Designing a minibinder against an ArsR family regulator

An aspartate on a surface loop stands out at this site: it places a negative charge just ahead of a helix that offers a serine, a threonine, a lysine and a histidine. The target is an ArsR family transcriptional regulator from the PVC group of bacteria, and the binder is a helical protein of 91 residues.

Target sequence: MLKYDRNCCKREAEVFKALGHPTRLWIVQQLADGEHCVCEFVEAVGADFSTISKHLSVLKQAGVIEDDKRGKSVYYRLACPCVLAMLDCVSKR

Starting binder: SYYFDPDDYYDNELDVIELVEIAGGLPPDQLRQYRAIRDRFFREMDEAGPEDDERRREAFMAFQKRLYNWAKRNGLESVLPLLREYYGYRQ

Co-folded model of the target and the binder:
Amino acid sequence: MLKYDRNCCKREAEVFKALGHPTRLWIVQQLADGEHCVCEFVEAVGADFSTISKHLSVLKQAGVIEDDKRGKSVYYRLACPCVLAMLDCVSKR
Amino acid sequence: SYYFDPDDYYDNELDVIELVEIAGGLPPDQLRQYRAIRDRFFREMDEAGPEDDERRREAFMAFQKRLYNWAKRNGLESVLPLLREYYGYRQ
Repeated sequence: MLKYDRNCCKREAEVFKALGHPTRLWIVQQLADGEHCVCEFVEAVGADFSTISKHLSVLKQAGVIEDDKRGKSVYYRLACPCVLAMLDCVSKR
Repeated sequence: SYYFDPDDYYDNELDVIELVEIAGGLPPDQLRQYRAIRDRFFREMDEAGPEDDERRREAFMAFQKRLYNWAKRNGLESVLPLLREYYGYRQ
């Protein structure tokens, strides 16, 4: 008998929700080869710093990325590299 | 029609915000008004926190109204149909 548990997979669903935006997916893909600072994302996307910071906050809260404050700059790296394998799989369809 | 999903990272709003900012070209006064509306929305969402769905819903509705009225007052109505496409379909 199947037993429904609404709380099962909430954390995993939050990861997928965090990845469910084109800008955040693009950010994750840029982190595949190493860390980047917020300024690089701001320049590439062309949106305001505060707007890019909100996208990064969503990814960080979900545990997809982590930050490293270096003086006046904040650098980001993947905390969960396994998401790249999923994105690669979806991209090759 | 718009509705709020408590588990949503307000992506519809971030889409609209991002599109306005990437398009660019706003005169300084219009840009300043826009940024005040955006920053108020960010602040209200931060103050509500993740578990106060009613306050979050109120912030979303106020943002939509303020942004629409701003766009209408400044003659940007031709841009908003594209933004409403994202906004209405991402709920």

All structures and outcomes here are computed predictions, and none has been tested in the laboratory.

That aspartate is the target's D48. In the starting model, the binder's first helix lies across target residues H21, T23, R24, V45, T51, K54 and H55, while its second helix reaches D48, S50 and K54. Every mutation is in the binder. Each variant is made from, and compared with, the best design so far, called the current lead.

1. The variant is D11→Q/I22→M/D46→E. In the first helix, D11 rests against target H21 and forms a salt bridge with R24, and I22 touches target V45; in the second, D46 pairs with target K54. The variant is inferior by the score. The model cannot place it reliably on the target. Losing the charge opposite R24 is a plausible cause, but the three mutations cannot be separated.

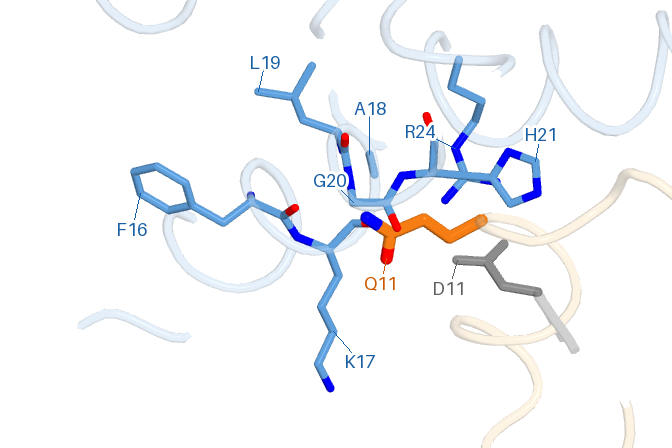
D11→Q laid onto the earlier design's pose near target H21 and R24, with the old side chain gray, the new one orange and target residues blue. The close-ups each come from a single predicted structure, whose polar contacts are dashed; the text counts only contacts that most of the models share.

2. N12→K/V20→I alters two first-helix residues, neither in consistent contact with the target. This pair is predicted to boost binding, and both mutations enter the current lead. The new side chains also stay clear of the target, so contacts do not explain the gain. Lysine favors a helix more than asparagine does, which may help.

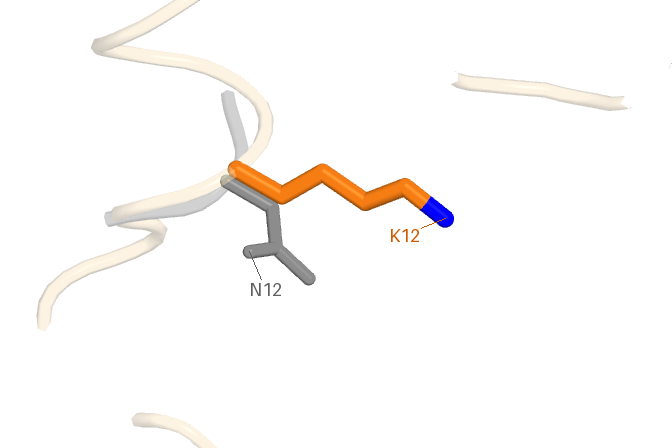
N12→K, with no target residue near enough to draw.

3. Next is E18→D/R40→Q/F42→W. E18, in the first helix, lies against target T23 and hydrogen-bonds to both T23 and H55. In the second helix, F42 leans on target K54, while R40 has no regular partner. Predicted binding is greatly diminished, and no dependable pose emerges. Aspartate has less reach than glutamate and tryptophan needs more room than phenylalanine; either could disturb the fit.

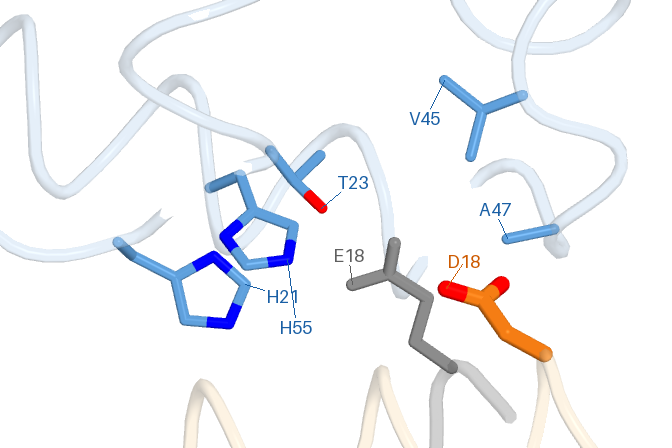
E18→D laid onto the earlier design's pose, near target H21, T23 and H55.

4. D11→F/I22→E/F42→W replaces the binder's partner for target H21 and R24, its contact with V45, and the ring beside K54. By the score, the variant is far inferior. Its position on the target is uncertain. It removes a salt bridge, sets a charge against a nonpolar side chain and enlarges a ring all at once, so the loss may have several sources.

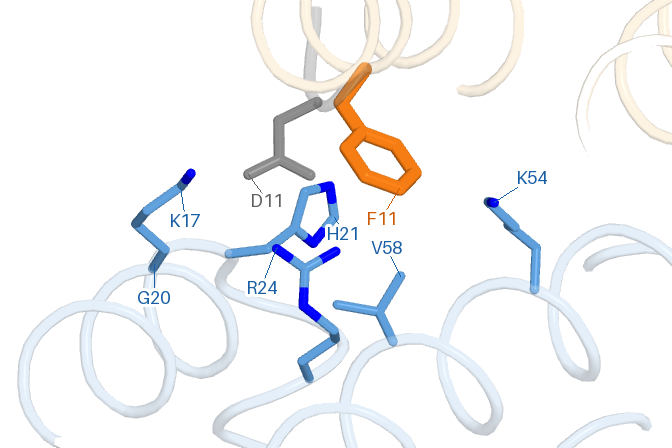
D11→F near target K17, H21 and R24.

5. L14→S changes a first-helix leucine that nestles against target K54 and H55. This single mutation is predicted to diminish binding sharply, leaving no trustworthy docking. Leucine can cover a histidine ring and the hydrocarbon stem of a lysine, and a small polar side chain probably cannot replace that nonpolar surface.

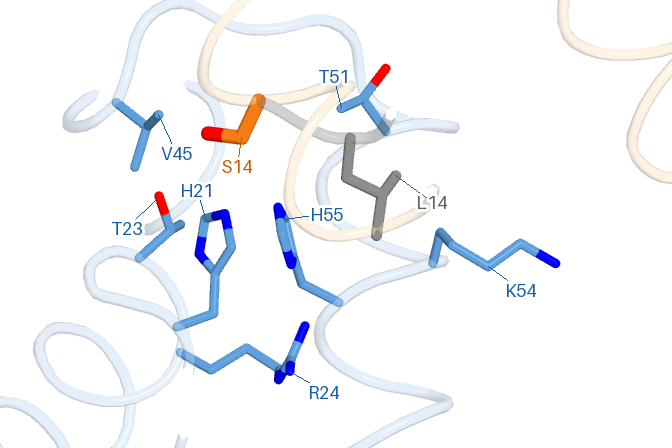
L14→S laid onto the earlier design's pose, near target T51, K54 and H55.

6. In I17→K/D46→R, the binder exchanges an isoleucine touching target T51 and the aspartate paired with target K54. The result is far inferior by the score, with no settled arrangement of the two chains. Arginine would turn an attraction to K54 into repulsion, and lysine would bring a charge to a nonpolar contact. Either might be responsible.

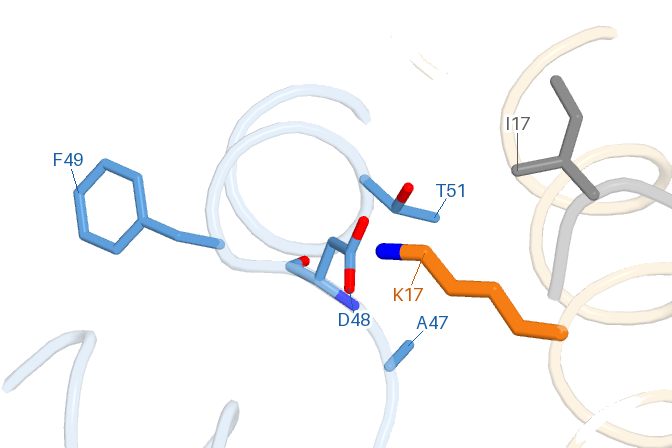
I17→K laid onto the earlier design's pose, near target D48 and T51.

7. L19→Q puts a polar side chain at a first-helix position with no lasting target contact. The variant is superior by the score and becomes the current lead. Q19 does not engage the target either, so any benefit is presumably indirect, perhaps through the way the binder's helices sit together.

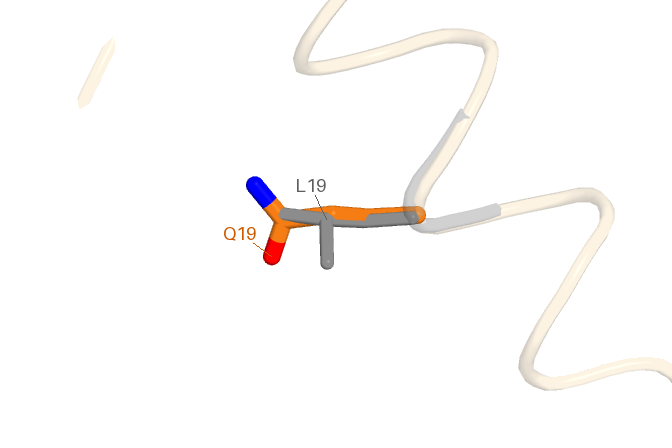
L19→Q, with no target residue in range.

8. E18→S shortens a glutamate that, in the current lead, touches and hydrogen-bonds to target T23. Binding is predicted to diminish greatly, and the model finds no convincing placement. In this particular binder sequence, the remaining contacts apparently cannot make up for what the glutamate supplies.

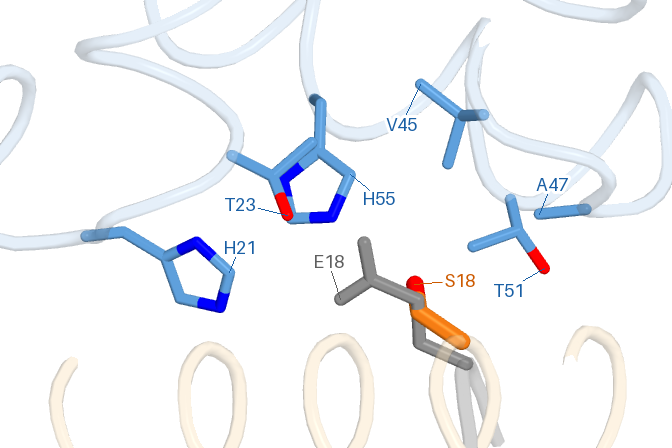
E18→S near target T23, T51 and H55.

9. E18→Q/R35→L removes the charge from the binder's partner for target T23, along with a second-helix arginine that forms a salt bridge with target D48. The score rates the pair far inferior, and the docking is unreliable. Glutamine keeps glutamate's length but changes its hydrogen bonding, while leucine cannot pair with an aspartate. Their separate costs are unknown.

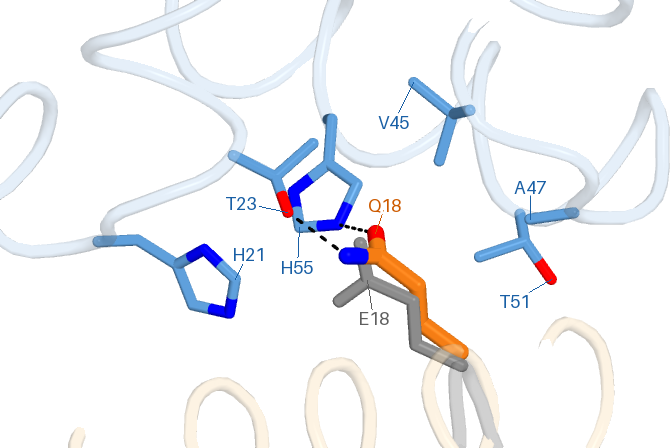
E18→Q near target H21, T23 and H55.

10. R35→I/D39→N changes the same arginine opposite target D48, together with an aspartate one turn along that only grazes target S50. A large drop in binding is predicted, with no well-defined complex. The lost salt bridge is the likelier cause, since D39 contributes little contact, though R35 is not changed alone.

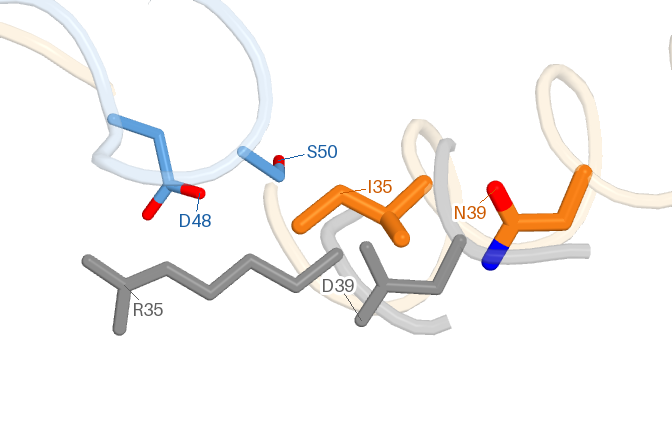
R35→I/D39→N near target D48 and S50.

11. E13→N replaces a first-helix glutamate that makes no sustained contact with the target. It is predicted to boost binding and joins the current lead. N13 has no target partner either, leaving the gain unexplained by contacts. Removing a negative charge from a very acidic stretch may ease repulsion within the binder.

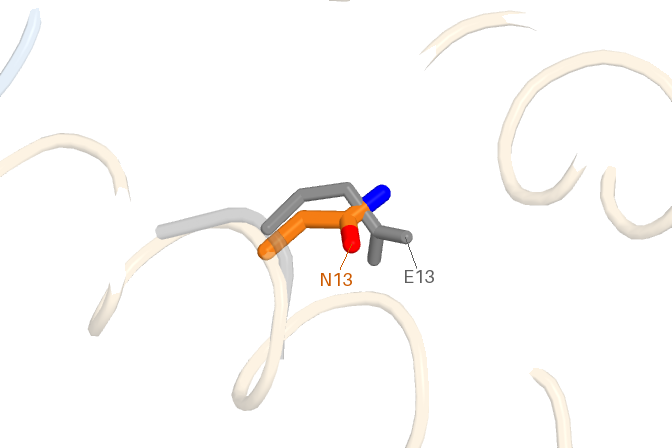
E13→N, with no target residue close enough to show.

12. The next variant is E18→N/F42→M/D46→G. E18 now hydrogen-bonds to target T23 and H55, F42 lies against target T51 and K54, and D46 pairs with K54. The combination is far inferior by the score and cannot be docked with confidence. Giving up both the ring and the charge beside K54 could be costly, and glycine may loosen the second helix, but the change at position 18 could also contribute.

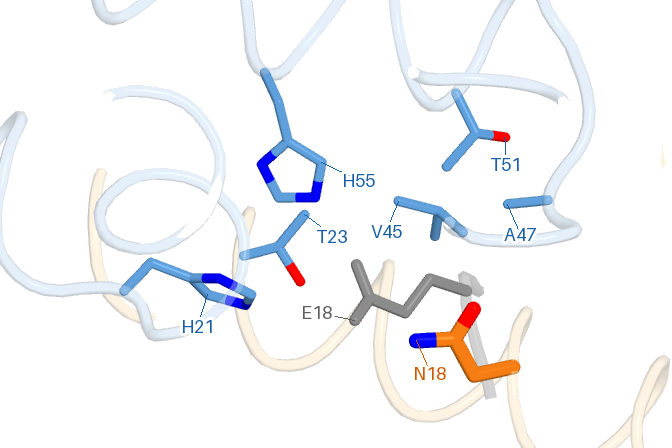
E18→N laid onto the earlier design's pose, near target T23, T51 and H55.

13. L14→N swaps the leucine, here resting on target H55, for a polar residue of similar size. Predicted binding diminishes steeply, and the pose is again uncertain. Serine and asparagine each give this result alone, which suggests that the position needs nonpolar character as well as bulk. Both are also poorer helix formers than leucine.

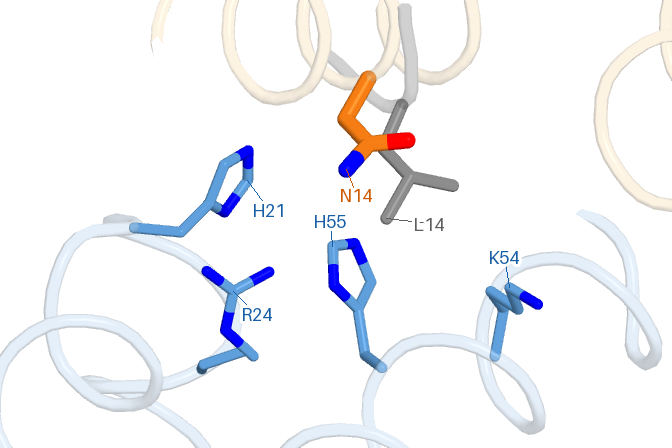
L14→N near target K54 and H55.

14. I22→E, this time alone, replaces the isoleucine that meets target V45. The variant is inferior by the score. It still docks, but E22 only brushes target V45 and G46. A carboxylate is probably a poor substitute for a hydrocarbon against valine. The loss is smaller than in variant 4, hinting that the other mutations there add to the damage.

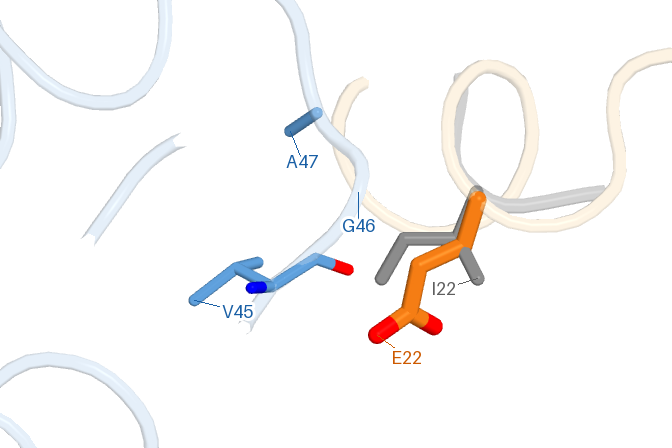
I22→E beside target V45, G46 and A47.

15. A62→D/K65→R changes two third-helix residues with no regular target partners. The score is essentially unchanged, and the current lead stays. D62 and R65 likewise form no stable contacts with the target, so this part of the binder seems tolerant of the pair.

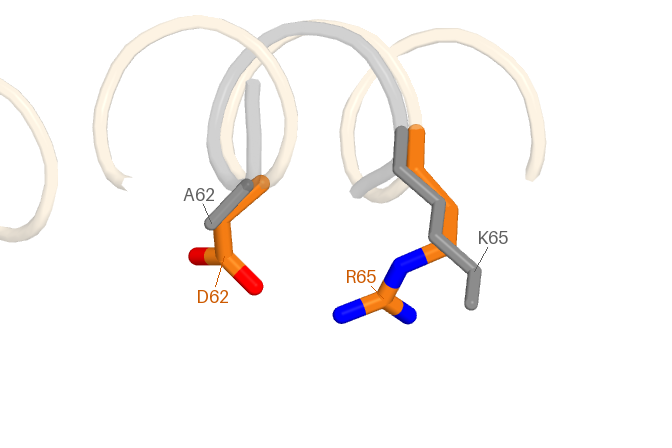
A62→D/K65→R, with no target residue nearby to draw.

16. D15→T/D39→N alters two aspartates that make only glancing contact in the current lead, D15 with target H21 and D39 with target S50. Predicted binding stays about level, and neither mutation is kept. T15 hydrogen-bonds to H21, while N39 still just skims S50, a reminder that a new hydrogen bond need not bring a net gain. The tolerance of N39 here also points toward R35→I as the problem in variant 10.

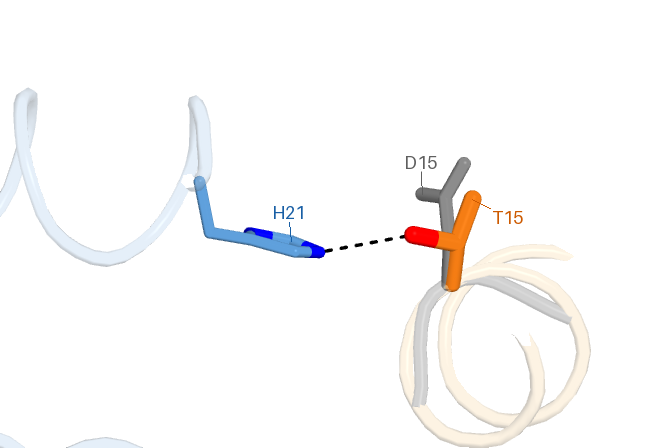
D15→T beside target H21.

17. E21→Y replaces a first-helix glutamate that fits against target A47, D48 and T51. It hydrogen-bonds to T51 and to the backbone of D48, although its charge lies near that aspartate's own. The mutation is predicted to diminish binding severely, and no credible pose remains. Those hydrogen bonds probably outweigh the repulsion, and a bulky ring may not fit against the loop.

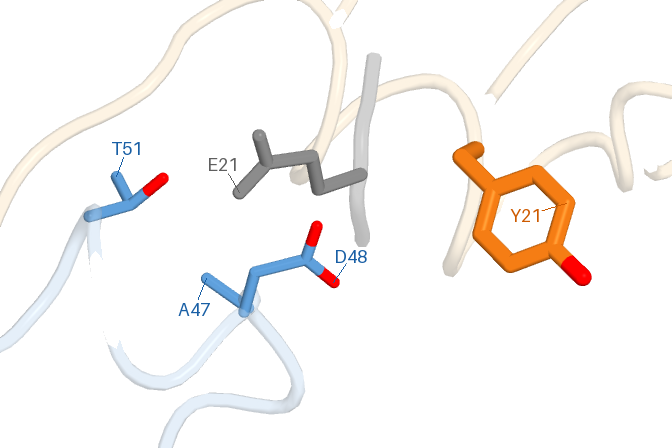
E21→Y laid onto the earlier design's pose, near target A47, D48 and T51.

18. E18→S/P50→K/E54→A shortens the glutamate that hydrogen-bonds to target T23 and H55. It also changes the binder's P50, in a loop, and E54, in the third helix, neither of which holds a target contact. The variant is superior by the score and becomes the current lead. S18 keeps a hydrogen bond to H55 but not to T23, and the binder's K50 and A54 remain unengaged. Binder L14 regains contact with target K54, while D11 loses its contact with target H21. Since E18→S fares so poorly in variant 8, its effect seems to depend on context: the two accompanying mutations, or the E13→N acquired since, may let serine fit. The contacts do not show which.

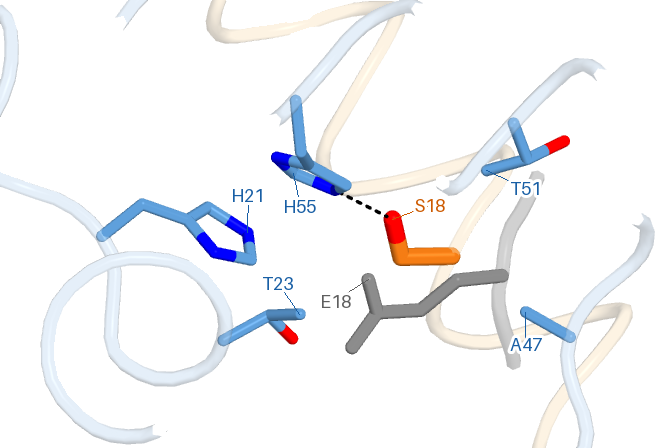
E18→S near target T23, T51 and H55.

Variant 18 is the best design overall. It carries N12→K/E13→N/E18→S/L19→Q/V20→I/P50→K/E54→A, is far superior to the start by the score, and has a confidently predicted interface.

Final binder: SYYFDPDDYYDKNLDVISQIEIAGGLPPDQLRQYRAIRDRFFREMDEAGKEDDARRREAFMAFQKRLYNWAKRNGLESVLPLLREYYGYRQ

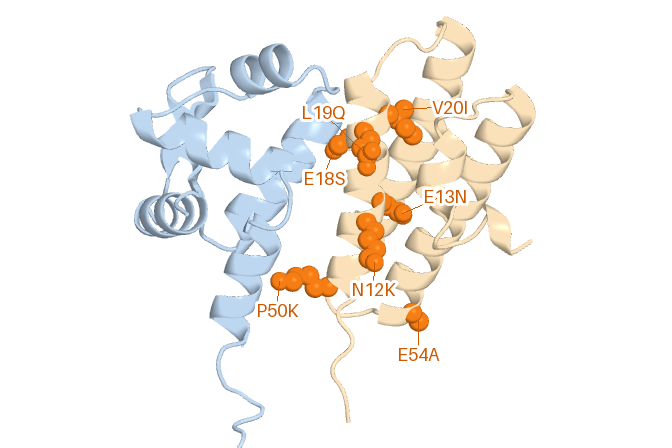
The final complex, with the target pale blue, the binder pale orange and side chains that differ from the start as orange spheres.

The predictions favor preserving the central contacts while adjusting their surroundings, since every retained mutation except E18→S lies off the interface. Single mutations give the clearest guidance. The binder needs a nonpolar side chain such as leucine at position 14 against target K54 and H55, and does better with isoleucine than glutamate at 22 against V45. Glutamate at 21 is favored for its hydrogen bonds to target T51 and the D48 backbone. Position 18 offers a hydrogen bond to target H55, but serine is favored there only in the final sequence context.

The modelled complex also matches the target's charges: binder R35 and R38 pair with D48, D11 with R24, D46 with K54, and D5 with K17. Binder I17 covers target T51, F42 lies across S50, T51 and K54, and D15 hydrogen-bonds to H21. These preferences are less certain, because the residues are changed only in combination or not at all. The predictions argue against polar residues at binder position 14, an acid at 22 and tyrosine at 21, and more tentatively against removing or reversing the charges that face the target's R24, D48 and K54.